# A nanobody against a halobacterial DUF6841 protein

This site on a DUF6841 domain-containing protein from Halobacteria poses a problem of mixed chemistry. A helical face sets alanines, isoleucines and a leucine among charged side chains, while a neighbouring strand and loop offer an arginine, a glutamate and backbone polar groups. A binder has to cover nonpolar surface without leaving buried polar groups unpaired.

Target sequence: MDTERAVRKFVHDYGETFSDGDPEAVAANFHEPALLVAESVRTLETRDAVEDIFAAILDSLAERGYAYSEAEAVDVEVVADDRARGRVRWVRYTADDEVLERLVTTHVFRRTGDGWKMVVLLPHD

Starting nanobody (VHH): QLQLVESGGGLVQAGGSMRLSCAASRNIDPYSMGWHRQAPGKQRELVAKIDWDGTDYADSVKGRFTISRDNTKNTVYLQMNSLKVEDTAVYYCAARLEFLPLDYWGQGTQVTVSS

Computed backbone of the complex, before any changes:
């Protein structure tokens, strides 16, 4: 499987995992360490740290009626056999298939012995 | 659901000190925490915030107020020194996840500074 196809599959698989709502499973998609870049910058040294963040995120989304995500657009640039960047346009839906919100994320991906991982997560509009 | 409960407000004379507490119902590590206030007839304004980048303060309280957090108690504090009548307001604890456009708010605690 070429690198671009592998990264696109990883993004879609991550979206399905996020939709399942299990923070531990979500955290398994992240590199140790990983970097969360938003209004501030946070280094997440372990998957436990990632899990804590996503537990809070998923709980908050559930309060708002969140059920699942789809990747509306995935833009991938392979920069080496084991490194890529991506930009993903996500749509979050309720159980009634109504749009809850849209967001864009920018990522840096790295292939490890355990598969592809997110090293950088940068959510934006 | 994250719930925030403020305490420690009341009546204090100008020049006095007061400490507000905000107890959270769960782990506050993922959240950026802050204190806001709303004086009668005014809009709610940020007073202090604390996150993993550090602390930040409104100019009007800098040097007089100190925000701190105790993650083992899931509590955020606002130490208010050298209080002025202009500090009279309802003080609200707030929590925010940067990914989400949703803030969590407490019910507020009244601080009244008498001259």
């Amino acid at each position: 499987m070429d690198t671009e196809r592998a990264v696109r599959k990883f993004v879609h698989d991550y979206g399905e995992t996020f939709s399942d709502g299990d923070p531990e499973a979500v955290a398994a998609n992240f590199h140790e360490p990983a970097l969360l870049v938003a209004e501030s910058v946070r280094t997440l040294e372990t998957r436990d740290a990632v899990e804590d963040i996503f537990a809070a995120i998923l709980d908050s989304l559930a309060e708002r009626g969140y059920a699942y995500s789809e990747a509306e657009a995935v833009d991938v640039e392979v920069v080496a056999d084991d490194r890529a960047r991506g930009r993903v346009r996500w749509v979050r839906y309720t159980a009634d298939d109504e749009v809850l919100e849209r967001l864009v994320t920018t990522h840096v991906f790295r292939r490890t012995g355990d598969g592809w991982k997110m090293v950088v997560l940068l959510p934006h509009d | 659901q994250l719930q925030l409960v403020e305490s420690g407000g009341g009546l204090v004379q100008a020049g006095g000190s007061m400490r507000l507490s905000c107890a959270a119902s769960r782990n506050i590590d993922p959240y950026s925490m802050g204190w806001h206030r709303q004086a009668p007839g005014k809009q709610r304004e940020l007073v202090a915030k604390i996150d993993w980048d550090g602390t930040d303060y409104a100019d009007s309280v800098k040097g007089r107020f100190t925000i701190s957090r105790d993650n083992t108690k899931n509590t955020v504090y606002l130490q208010m020194n050298s209080l002025k009548v202009e500090d009279t307001a309802v003080y609200y604890c707030a929590a925010r996840l940067e990914f989400l456009p949703l803030d969590y708010w407490g019910q507020g605690t009244q601080v009244t500074v008498s001259s």

All structures and outcomes here reflect a computer model's reading of the interface, not an experiment. Numbering is sequential along each chain and follows no antibody scheme. Every swap is in the binder, and each round is built on and compared with the best design so far.

## The helical face

Round 1 makes Y104M, and predicted affinity is lower. The binder's Tyr104, in CDR3, hydrogen bonds to target Ser60 and Glu63. Methionine has no hydroxyl to do this, a plausible cause, although the variant cannot be placed reliably on the target. Tyr104 stays.

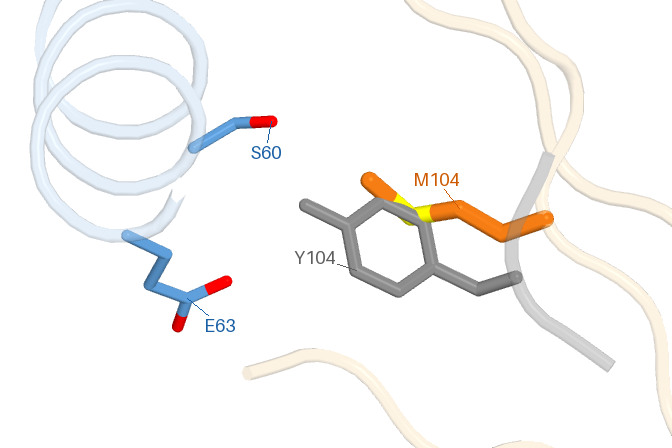
Y104M beside target Ser60 and Glu63, with the old side chain gray, the new one orange and target residues blue. The close-ups each come from a single predicted structure, whose polar contacts are dashed; the discussion ignores those that don't recur across predictions.

Round 2, D29Y, is expected to give a stronger binder. Asp29 in CDR1 makes a backbone hydrogen bond to target Arg42, whereas tyrosine lies against target Ala49, Asp52 and Ile53. The ring probably helps by covering helical surface, and shedding a negative charge may suit this acidic neighbourhood. Tyr29 is carried forward.

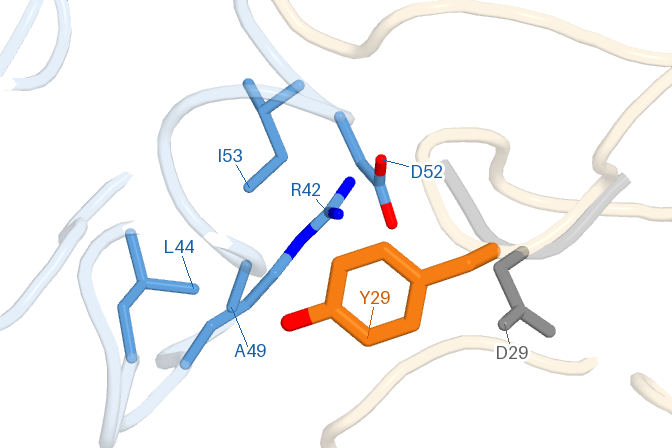
D29Y with target Arg42, Ala49, Asp52 and Ile53.

With Y29V in round 3, the design ranks lower. Valine gives up the tyrosine's packing on the helix and only grazes target Arg42. It appears too short to span the gap, so tyrosine remains.

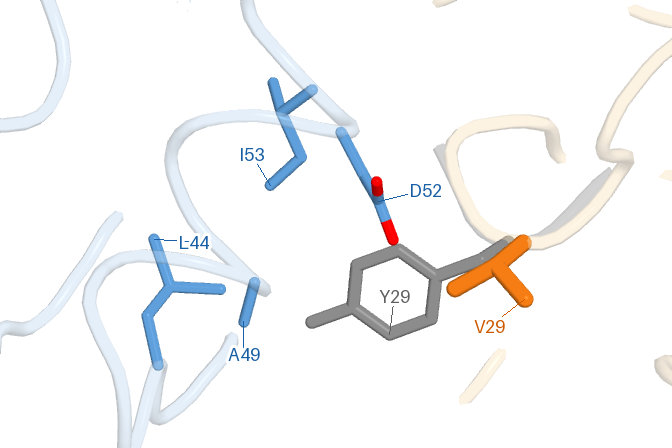
Y29V near target Leu44, Ala49, Asp52 and Ile53.

## The strand, the loop and their surroundings

Round 4 combines W52Q+D53Y+L102K, and the result is expected to be a weaker binder. Gln52 keeps little of the tryptophan's contact with target Arg42. Tyr53 retains a hydrogen bond to the backbone of target Val41 but leaves Ser40, and Lys102 trades packing on target Arg64 for a salt bridge to Glu63. Lost packing may outweigh the new charge pair, but no single swap can be blamed. None is kept.

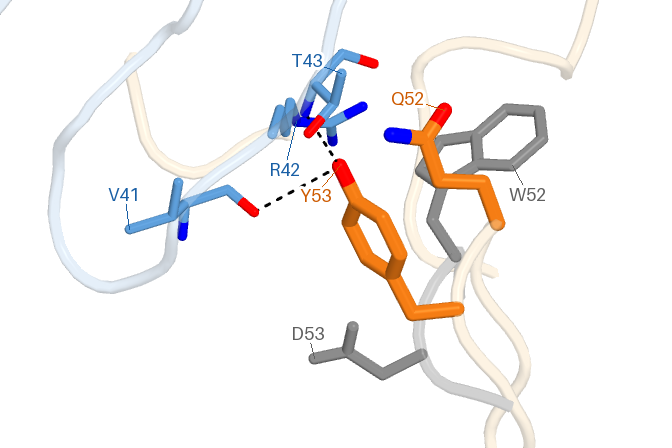
W52Q+D53Y with target Val41, Arg42 and Thr43, the old binder overlaid on the new pose.

Predicted affinity drops with E98N in round 5. The binder's Glu98 fits against the target loop from Ala38 to Ser40, hydrogen bonding to both the backbone and side chain of Ser40. The shorter asparagine hardly reaches this loop. Those bonds seem worth the cost of sitting near the like charge of target Glu39, and Glu98 stays.

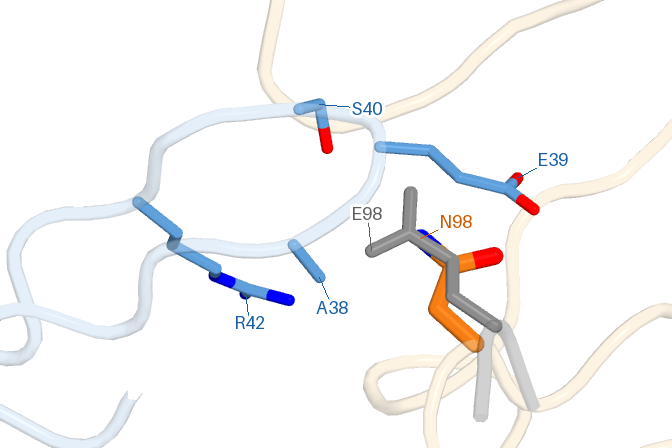
E98N alongside target Ala38, Glu39, Ser40 and Arg42.

Round 6, P30T+E98A+Y104F, ranks far lower and is dropped. The binder's Pro30 rests on target Asp52, Ile53 and Ala56, while its Glu98 and Tyr104 hydrogen bond to target Ser40 and Glu63 respectively. The swaps remove a rigid ring, a carboxylate and a hydroxyl together. No dependable binding geometry emerges, and their effects cannot be separated.

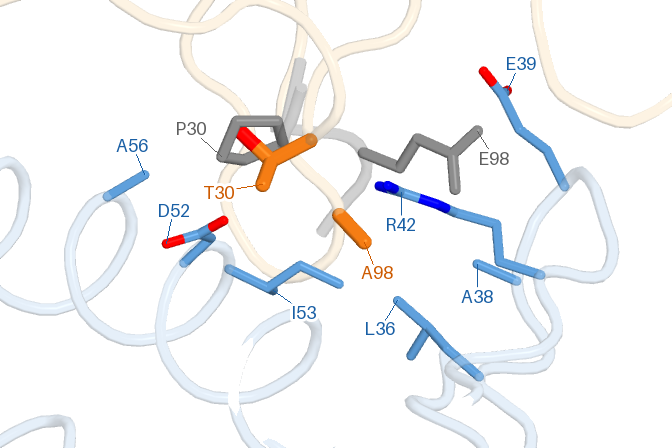
P30T+E98A among target Ala38, Glu39, Arg42, Asp52, Ile53 and Ala56.

In round 7, W52E leaves predicted affinity about the same. Like tryptophan, glutamate lies against target Arg42, and it adds a salt bridge. A charge pair and an aromatic contact may be of similar value here. The best design so far keeps Trp52.

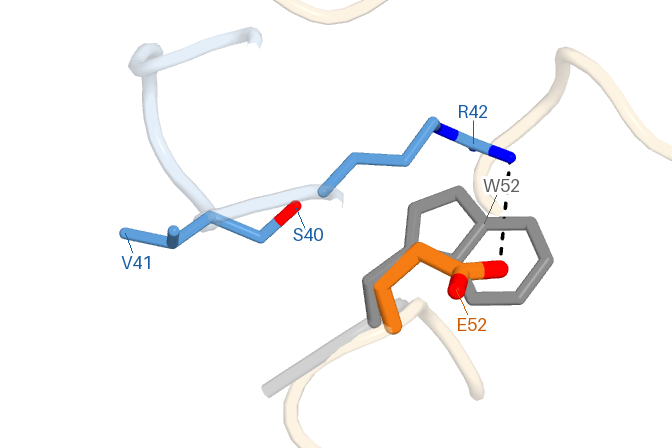
W52E next to target Ser40, Val41 and Arg42.

## The nonpolar helical patch and its polar borders

Round 8 tries Y31M, and predicted affinity is much lower. The binder's Tyr31 sits on target Ala56, while the methionine variant has no trustworthy placement. That modest contact does not explain so large a loss, though the ring might also support the shape of CDR1. Tyr31 is retained.

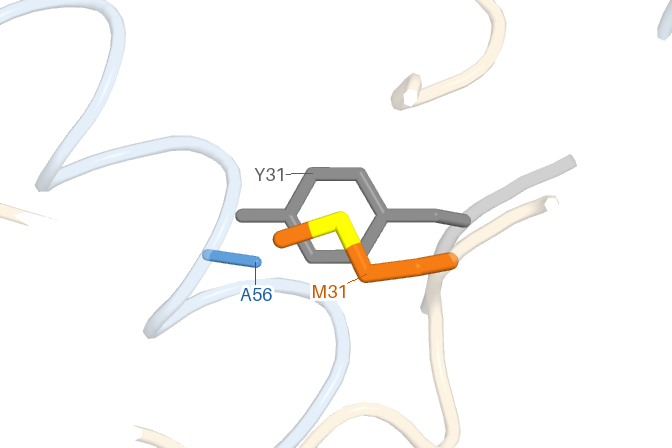
Y31M with target Ala56.

L100Y, in round 9, ranks lower. The binder's Leu100 touches target Ile57, whereas tyrosine lies along target Ser60, Leu61 and Arg64 and hydrogen bonds to that arginine. The contacts alone do not account for the result, but the ring may be too bulky for this part of CDR3. The swap is discarded.

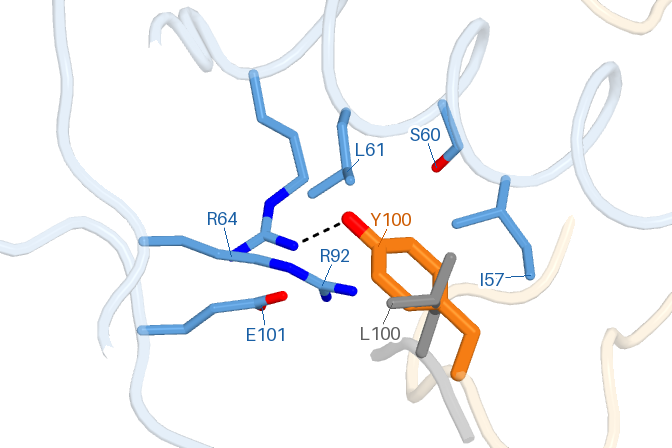
L100Y amid target Ile57, Ser60, Leu61 and Arg64.

Round 10 brings W52D+R96H+L100P, which is expected to make a stronger binder. The binder's Asp52 replaces tryptophan packing with a salt bridge to target Arg42. His96 exchanges the arginine's salt bridge to target Glu39 for a hydrogen bond and packing, and Pro100 keeps the contact with target Ile57.

Nearby, the binder's Glu98 gains a hydrogen bond to the backbone of target Glu39, and its Phe99 reaches target Leu103. Proline may hold CDR3 in a useful shape, but the credit belongs to the group. All three swaps are carried forward.

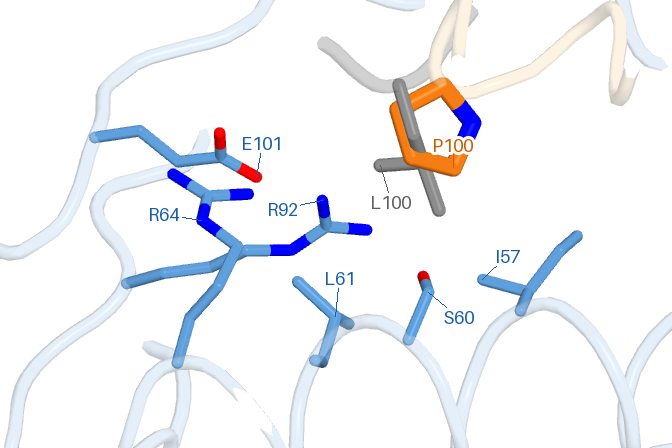
L100P amid target Ile57, Ser60, Leu61 and Arg64.

With L102T in round 11, predicted affinity is higher. Leucine only brushes target Ser60, while threonine sits against it and forms a hydrogen bond. A small side chain with a hydroxyl is probably a better partner for the serine. Thr102 joins the best design so far.

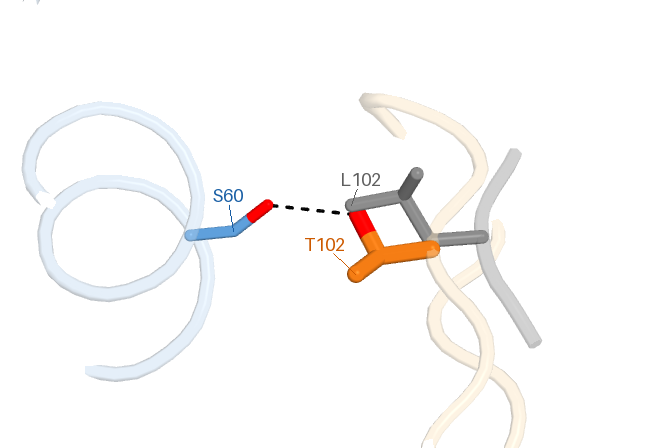
L102T beside target Ser60.

## The surface beneath CDR1

Round 12, Y29Q, is expected to yield a weaker binder. At this stage the binder's Tyr29 makes a backbone hydrogen bond to target Arg42 and nestles against Arg42, Ala49, Asp52 and Ile53. Glutamine preserves only the backbone bond, which suggests that the ring's packing is what matters. Tyrosine stays.

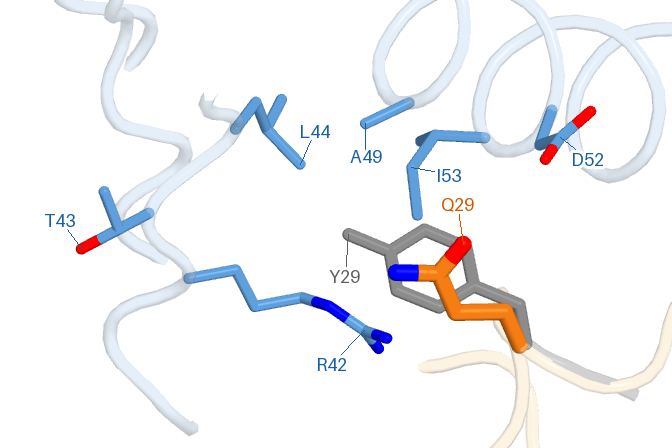
Y29Q with target Arg42, Ala49, Asp52 and Ile53.

R26F lowers predicted affinity in round 13. The binder's Arg26 forms a salt bridge with target Asp59, but phenylalanine finds no lasting partner, and the binder's Gln1 also loses touch with target Glu63. A positive charge seems to suit this acidic edge, and Arg26 is kept.

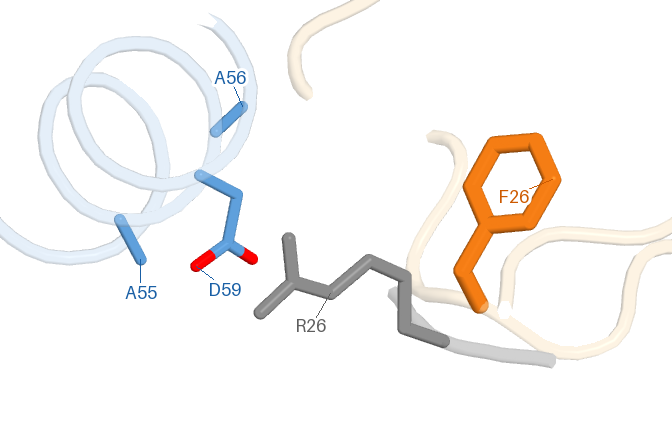
R26F near target Ala55, Ala56 and Asp59.

In round 14, Y29I+D56N+H96Y ranks lower. Ile29 holds the backbone bond to target Arg42 without the ring's packing, and Tyr96 loses the histidine's hydrogen bond to target Glu39. Binder position 56 makes no consistent contact before or after. Either loss could contribute, and the whole set is dropped.

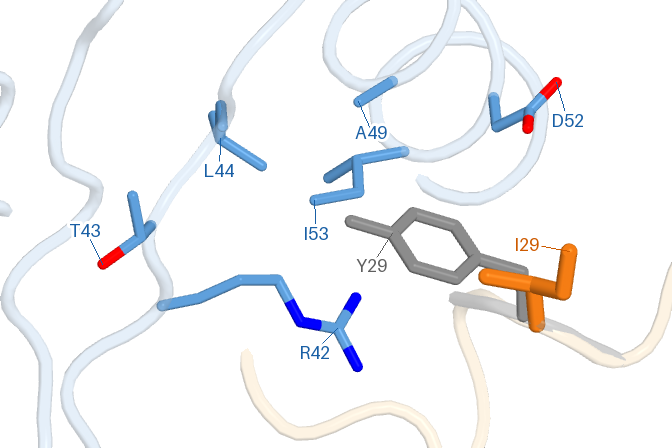
Y29I with target Arg42, Ala49, Asp52 and Ile53.

Round 15 makes Y29L, and predicted affinity is lower. Leucine also keeps just the backbone bond to target Arg42 and loses the packing across strand and helix. Hydrophobicity alone appears insufficient without the reach and flat face of tyrosine, which remains in place.

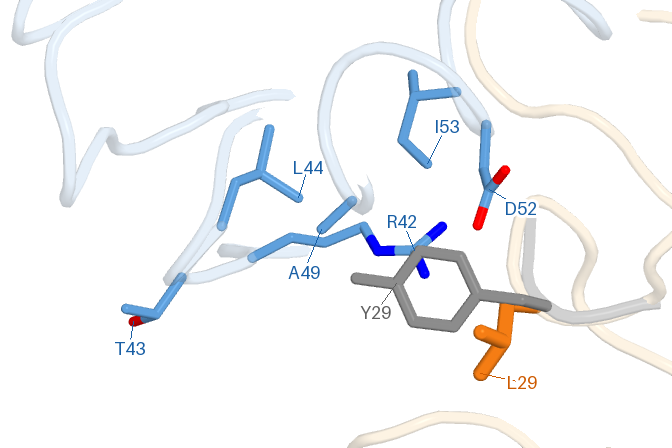
Y29L with target Arg42, Ala49, Asp52 and Ile53.

## The strand edge and the helix end

D53Y, in round 16, ranks about level with the best design so far. The binder's Asp53 scarcely meets target Ser40, whereas tyrosine lies on target Val41 and Arg42 and hydrogen bonds to their backbone. Meanwhile the binder's Thr102 loses its packing on target Ser60, which may offset the gain. The swap is not adopted.

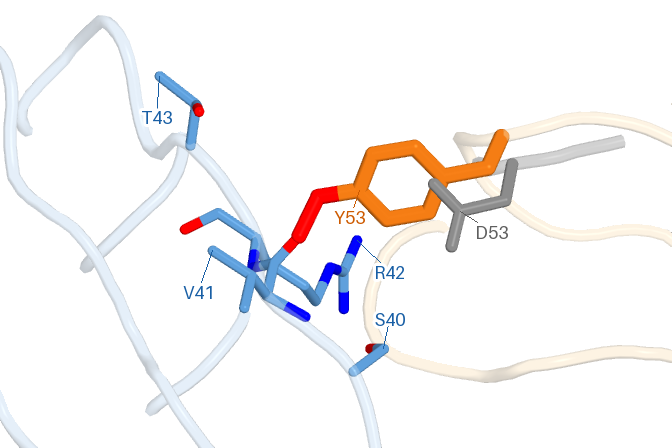
D53Y along target Ser40, Val41, Arg42 and Thr43.

Round 17 tries P100Y, and the variant is expected to be a weaker binder. Proline touches target Ile57 and Leu61. Tyrosine extends this to target Ser60, Arg64 and Glu101, with hydrogen bonds to the latter two. Elsewhere, however, the binder's Tyr29 and Pro30 lose contacts with target Arg42, and its Glu98 loses the bond to the backbone of target Glu39. The ring may win local contacts at the expense of the overall fit, so Pro100 stays.

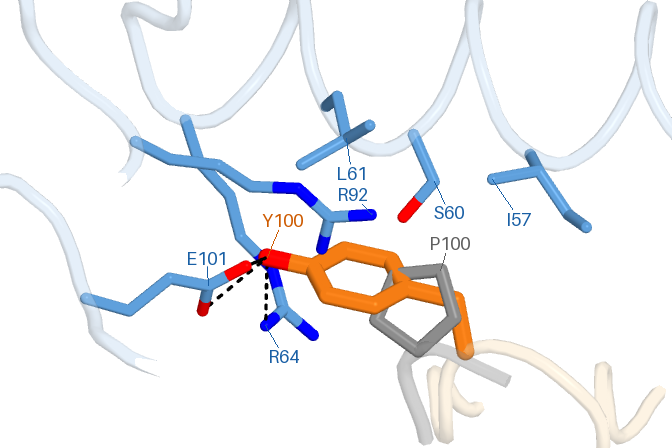
P100Y among target Ile57, Ser60, Leu61, Arg64 and Glu101.

## The whole interface

The best design overall comes from round 11 and carries D29Y+W52D+R96H+L100P+L102T. It ranks far higher than the start, and its interface is predicted with confidence.

Final sequence: QLQLVESGGGLVQAGGSMRLSCAASRNIYPYSMGWHRQAPGKQRELVAKIDDDGTDYADSVKGRFTISRDNTKNTVYLQMNSLKVEDTAVYYCAAHLEFPPTDYWGQGTQVTVSS

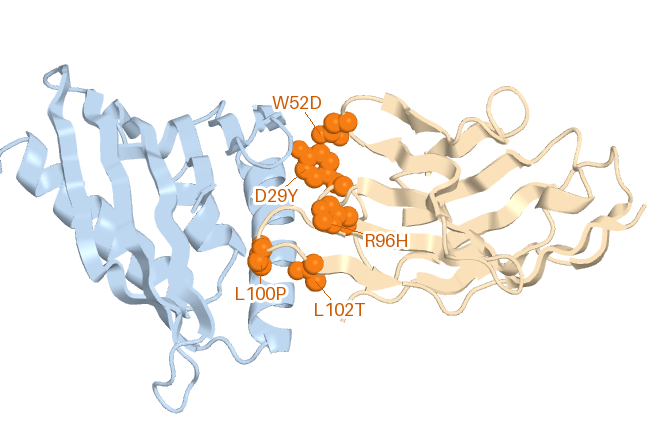
The final complex, with the target pale blue, the binder pale orange and side chains that differ from the start as orange spheres.

In CDR1, the predictions favor tyrosine at position 29, spanning target Arg42 and the helix around Ile53. They also favor Arg26 opposite target Asp59 and Tyr31 on target Ala56, with the binder's Pro30 packed alongside.

In CDR3, they favor well-placed hydrogen bonds: Glu98 to the target loop at Ser40, Thr102 to target Ser60, and Tyr104 to target Glu63. The binder's His96 and compact Pro100 are supported only as a set with its Asp52 in CDR2. CDR2 itself looks more tolerant, with tryptophan or glutamate at position 52, and aspartate or tyrosine at 53, ranking about equally.

The predictions argue against smaller, nonaromatic side chains at binder position 29, methionine in place of Tyr31 or Tyr104, removing the charged side chains of Arg26 or Glu98, and a bulky tyrosine at position 100. Extra contacts at one position do not ensure higher predicted affinity, so each swap is best judged by how the binder fits across helix, strand and loop together.